# Side-chain choices in a minibinder against a Phenylobacterium cyclase

This site on a cyclase from Phenylobacterium poses a mixed chemical problem. Methionine, leucine and isoleucine side chains lie beside charged residues and exposed backbone, so a binder has to cover a greasy surface while accommodating its polar neighbours. No experiment stands behind the structures or binding outcomes here; both are predictions.

Target sequence: MEHRIGVQAPIETVWDILYDLERWHEWNPLYPQAEGKLRIGGQLALTLALEGEKPQVIRPTVLEWVPNDQIHWRLKMMGGLISTTRFLELEKLEVASTIFSNGELIGGLLGPTAARRMGRKIYRGFEAMSQALKARAEAQWRAEGGTPTSAA

Starting 80-residue minibinder: SGRRREMYLRVAAIAREVHERKGPRAAFVAAFIAEDESPDGDDDLFSFIFELFLNTDGRPELEEEAYRRLIAKIEEKAAQ

Modelled complex:
């Protein structure tokens, strides 16, 4: 499942907000708390806040991250009975126009059931996060004068 | 409702039978499937099962306690 949104800001502006896990509590309704560093093979501690659910701490393992491009992580539940690959991806369309792809591949023996029963809440969480990232990135870009970063 | 109470009792019975033969993890899977296949399924119970998965992931020493918590929750709902 995947949410995609257009952000009227440079890819670097969007990335800097996304990469800064320490400040996620300021804007991110899906992950109101986040701790850890993006180290391949390292664990994060994220508070997951789904609509209508009690917030829960998850500890995904970082798979890959590339500046101005992507963050991927893996969450396994009950030894992989439900296994997810989370993807947060940026694509530059123009100097001040970025696509944010915000999604998850859900697998494992019980993955299809989890997707069926929780998918609406999960997708709404992705949508809420995408819209909040868009709002923060566009506000920051405009506060900085909206100057293209092509010289960098 | 009486149909939902019957579903709770059936899920608990399945989970207990599987637990005896194959242990707590298999019992979790059986309960999860039995609840999902029921026309009288309970989203609150499903969310509780999901919460237990999140809290026991990577912690096999906690699986037996999680099983006991699952059974207690199902029986609590059946008594209401």

Each round mutates the baseline, the best binder so far, and is compared with it.

## Round 1: Leu54→Ile

Predicted binding under Leu54→Ile is preserved. On binder helix 3, leucine touches target Gln56 and Met77, while its isomer reaches only Gln56. The lost contact carries no evident cost here, and the baseline keeps leucine.

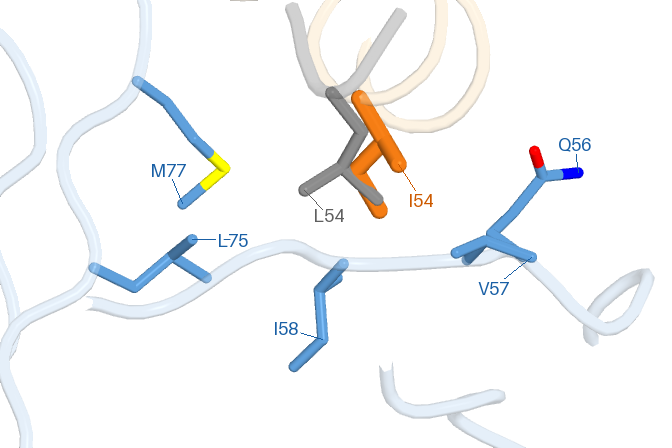
Leu54→Ile near target Gln56 and Met77, with the old side chain gray, the new one orange and target residues blue. Here and below, any dashes link polar atoms that lie close in one sampled model; only those that persist from model to model count as bonds in the text.

## Round 2: Asp57→Ala

Modelled affinity after Asp57→Ala is greatly improved. In this binder loop, aspartate lies against target Lys76 and Met77 and hydrogen-bonds to the backbone of Met77 and Met78. Alanine gives up those bonds and nestles against target Leu75 and Met77. Burying a carboxylate probably costs more than the bonds repay. Ala57 enters the baseline.

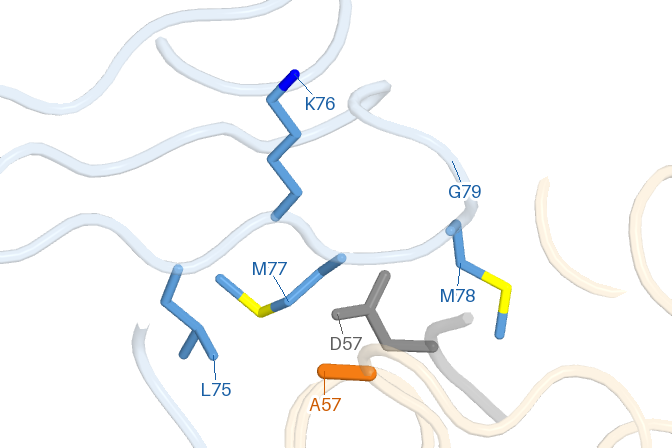
Asp57→Ala beside target Leu75, Lys76, Met77 and Met78.

## Round 3: Ala57→Phe

Ala57→Phe seems to hurt predicted binding badly. Alanine fits against target Leu75 and Met77, but phenylalanine yields no reliable model of the complex. The ring is probably too large for the space.

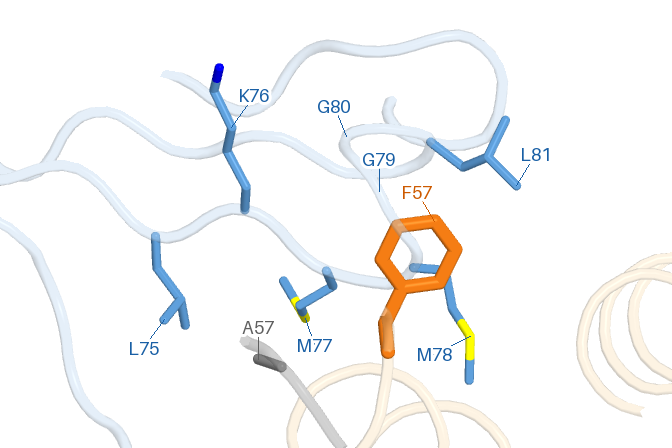
Ala57→Phe laid onto the earlier design's pose, near target Leu75 through Leu81.

## Round 4: Asp43→Asn

With Asp43→Asn, the binder is expected to track the baseline closely. The salt bridge from helix 3 to target Arg117 becomes a hydrogen bond, suggesting that a neutral polar partner suffices here. The baseline retains Asp43.

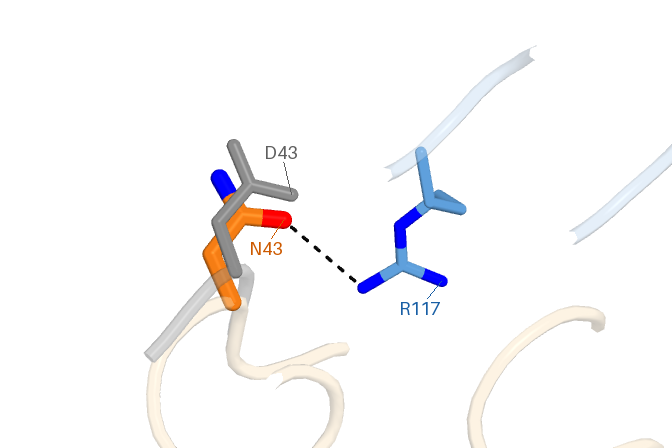
Asp43→Asn beside target Arg117.

## Round 5: Phe46→Leu

Computed binding under Phe46→Leu is severely impaired. The helix 3 phenylalanine rests on target Thr113, Arg117 and Met118, whereas the leucine variant cannot be placed with confidence. Hydrophobicity alone appears insufficient without the broad, flat ring.

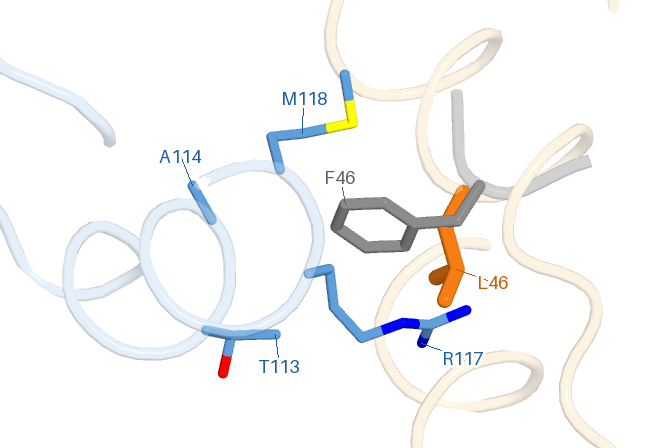
Phe46→Leu overlaid on the earlier design's pose, with target Thr113, Arg117 and Met118.

## Round 6: Phe46→Tyr

Predicted affinity after Phe46→Tyr is sharply reduced. Tyrosine keeps target Arg117 and Met118 but loses Thr113, and binder Phe50 parts from target Met77. New contacts elsewhere do not compensate. The added hydroxyl may be hard to accommodate, shifting the packing.

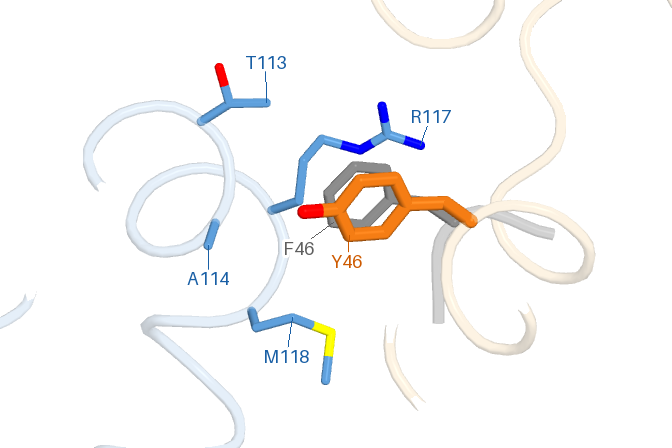
Phe46→Tyr among target Thr113, Ala114, Arg117 and Met118.

## Round 7: Ala57→Glu

Ala57→Glu looks very harmful to modelled binding. Glutamate trades target Leu75 for Lys76, keeps Met77, and hydrogen-bonds to the backbone of Met78 and Gly79. As with aspartate, the bonds seem not to repay the cost of fitting a larger, charged group here.

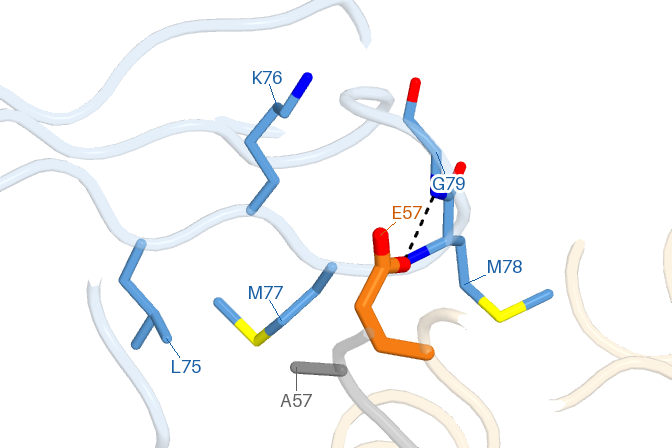
Ala57→Glu alongside target Leu75 through Gly79.

## Round 8: Ala57→Leu

With Ala57→Leu, the binder is expected to fall far below the baseline. Alanine's fit against target Leu75 and Met77 gives way to an uncertain binding arrangement. Since leucine is also nonpolar, size is the likely problem.

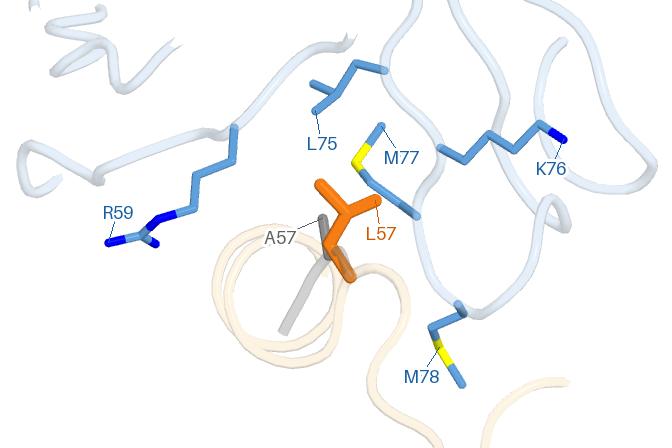
Ala57→Leu laid onto the earlier design's pose, near target Arg59, Leu75 and Met77.

## Round 9: Ser47→Arg

Predicted binding under Ser47→Arg is impaired. The helix 3 serine hydrogen-bonds to target Glu53. Arginine forms a salt bridge with that residue and bonds to the backbone of target Gly52, but also approaches target Lys121. Repulsion there, along with lost packing between binder Asp36 and target Thr113, may outweigh the gains.

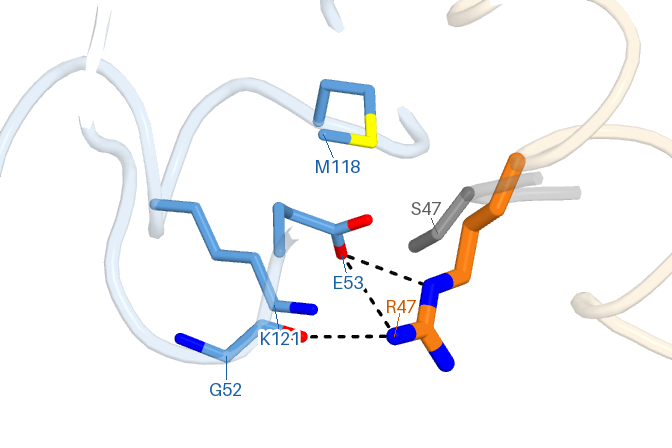
Ser47→Arg with target Gly52, Glu53, Met118 and Lys121.

## Round 10: Glu51→His

Computed affinity after Glu51→His is essentially unchanged. Both residues lean from helix 3 onto target Gln56 and hydrogen-bond to it. Histidine adds a bond from its own backbone without clear benefit, so it is not carried forward.

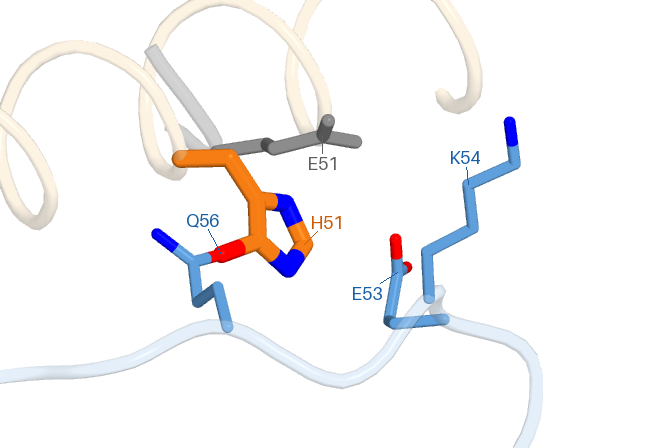
Glu51→His near target Glu53, Lys54 and Gln56.

## Round 11: Phe46→Ala

Phe46→Ala seems to weaken predicted binding drastically. Removing the ring that covers target Thr113, Arg117 and Met118 leaves no trustworthy bound model. A methyl group presumably cannot span this stretch of target helix.

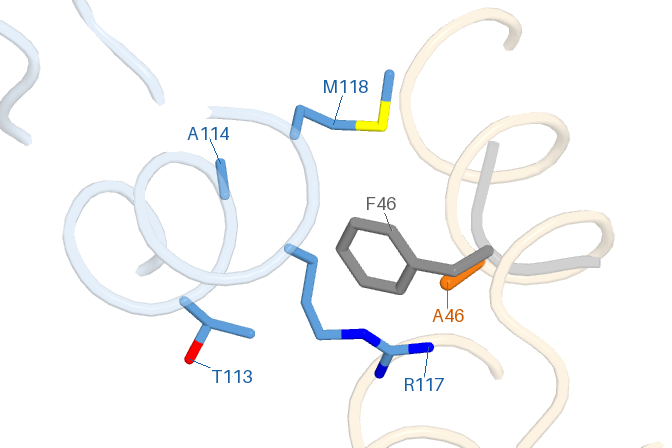
Phe46→Ala overlaid on the earlier design's pose, facing target Thr113, Arg117 and Met118.

## Round 12: Glu63→Lys

With Glu63→Lys, the binder is expected to underperform the baseline by a wide margin. Glutamate on helix 4 contacts target Met78, which lysine only grazes, and binder Phe50 loses target Met77. These changes hardly explain so large a drop, though the charge reversal may unsettle the binder locally.

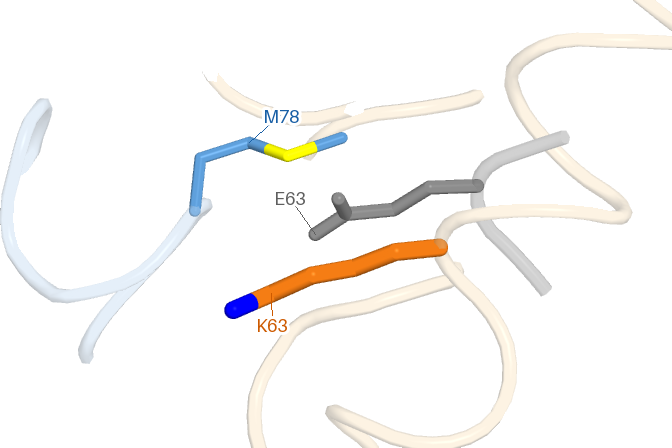
Glu63→Lys next to target Met78.

## Round 13: Phe28→His

Modelled binding under Phe28→His is preserved. Either ring reaches from helix 2 to target Met78, and contacts elsewhere rearrange with little net effect. The position apparently does not require phenylalanine, but the baseline stays as it is.

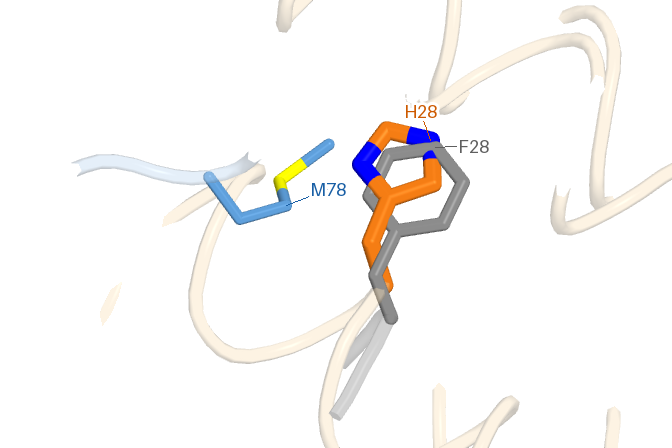
Phe28→His beside target Met78.

## Round 14: Phe32→Gly

Predicted affinity after Phe32→Gly is greatly reduced. Phenylalanine on helix 2 covers target Leu110 and Thr113, and with glycine no convincing complex emerges. Glycine removes that nonpolar surface and may also destabilize the helix.

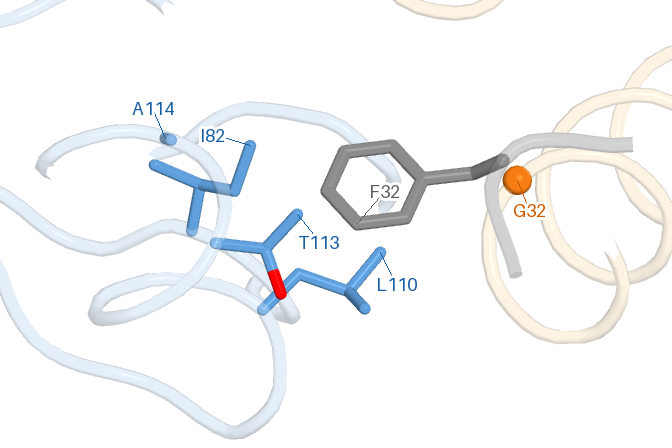
Phe32→Gly near target Ile82, Leu110, Thr113 and Ala114.

## Round 15: Phe53→Tyr

Phe53→Tyr appears highly damaging to computed binding. The helix 3 phenylalanine sits among target Met77, Met78, Ile82 and Leu110, while the tyrosine variant has no dependable placement. These greasy side chains probably offer a buried hydroxyl no good partner.

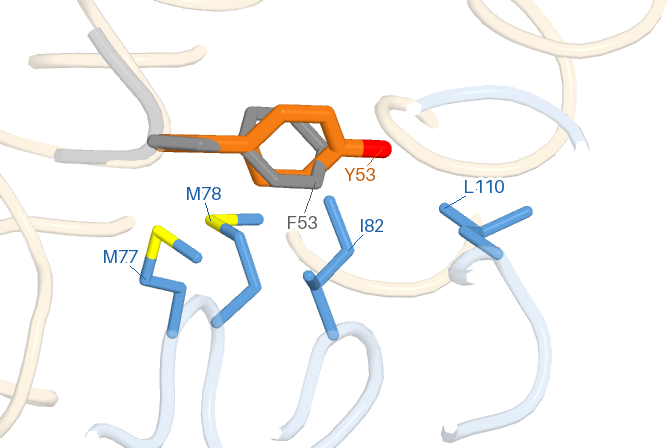
Phe53→Tyr among target Met77, Met78, Ile82 and Leu110.

## Round 16: Leu54→Met

With Leu54→Met, the binder is expected to underperform the baseline. Leucine here touches target Leu48, Ile58 and Met77, and methionine exchanges Met77 for Gln56. Isoleucine loses Met77 harmlessly in the starting design, so that loss is an incomplete explanation. Methionine's greater flexibility may contribute.

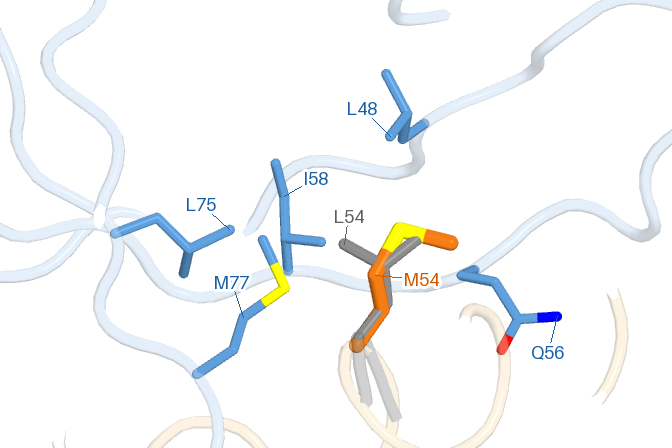
Leu54→Met with target Leu48, Gln56, Ile58 and Met77.

## Round 17: Glu51→Ser

Glu51→Ser seems to help predicted binding. Glutamate's side-chain contacts with target Gln56 give way to a hydrogen bond from serine's backbone. Binder Leu54 gains contact with that glutamine, while binder Asn55 loses its bond to it. Histidine makes the same gains without benefit, so serine's small size may be what matters. Ser51 joins the baseline.

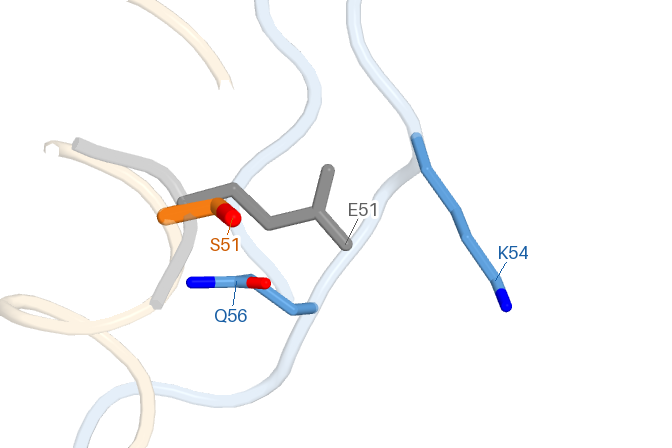
Glu51→Ser beside target Lys54 and Gln56.

## Round 18: Phe28→Ile

Modelled affinity after Phe28→Ile is improved. Isoleucine keeps the contact with target Met78, which gains binder Val29 as a neighbour and loses binder Glu63. Binder Ile33 also meets target Leu110. Replacing a ring with a compact aliphatic group may let helix 2 settle closer. Ile28 is carried forward.

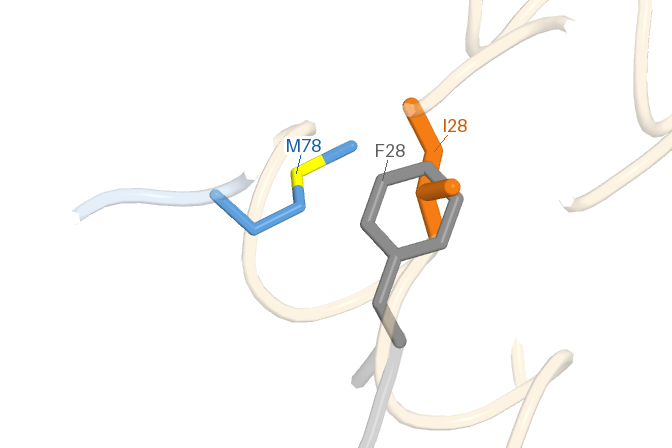
Phe28→Ile next to target Met78.

## Phe28→Ile/Glu51→Ser/Asp57→Ala

The best design of the series combines these mutations. It has a confidently modelled interface and is predicted to bind far better than the start.

Final sequence: SGRRREMYLRVAAIAREVHERKGPRAAIVAAFIAEDESPDGDDDLFSFIFSLFLNTAGRPELEEEAYRRLIAKIEEKAAQ

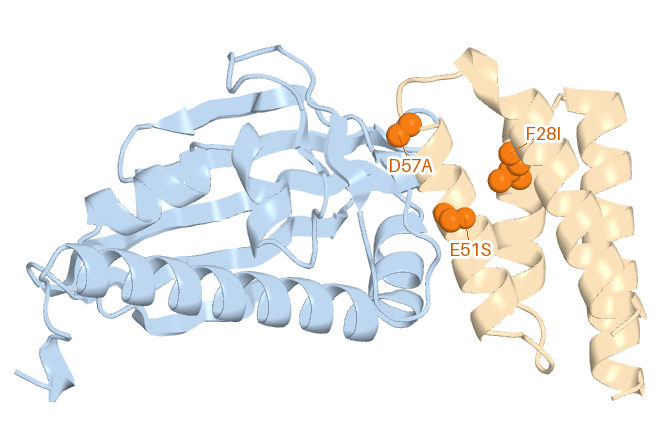
The whole final complex, with the target pale blue, the binder pale orange and side chains that differ from the start as orange spheres.

## What this target wants from a binder

The predictions favor a core of binder phenylalanines. Phe46 covers target Thr113, Arg117 and Met118, while binder Phe32 and Phe53 share target Ile82 and Leu110. Binder Phe50 also lies in this core, though it is untested. Around the core, the models prefer alanine at binder position 57, serine at 51, isoleucine at 28 and a branched aliphatic residue such as leucine at 54.

At the polar edge, binder Glu35, Asp36 and Asp43 pair with target Arg117, and Asp36 also with target Arg116. Only position 43 is tested, and its charge appears dispensable.

The predictions disfavor bulk or negative charge at binder position 57, ring removal at 32 or 46, tyrosine at 46 or 53, methionine at 54, arginine at 47 and lysine at 63. Overall, they favor well-fitted nonpolar packing over extra hydrogen bonds or salt bridges.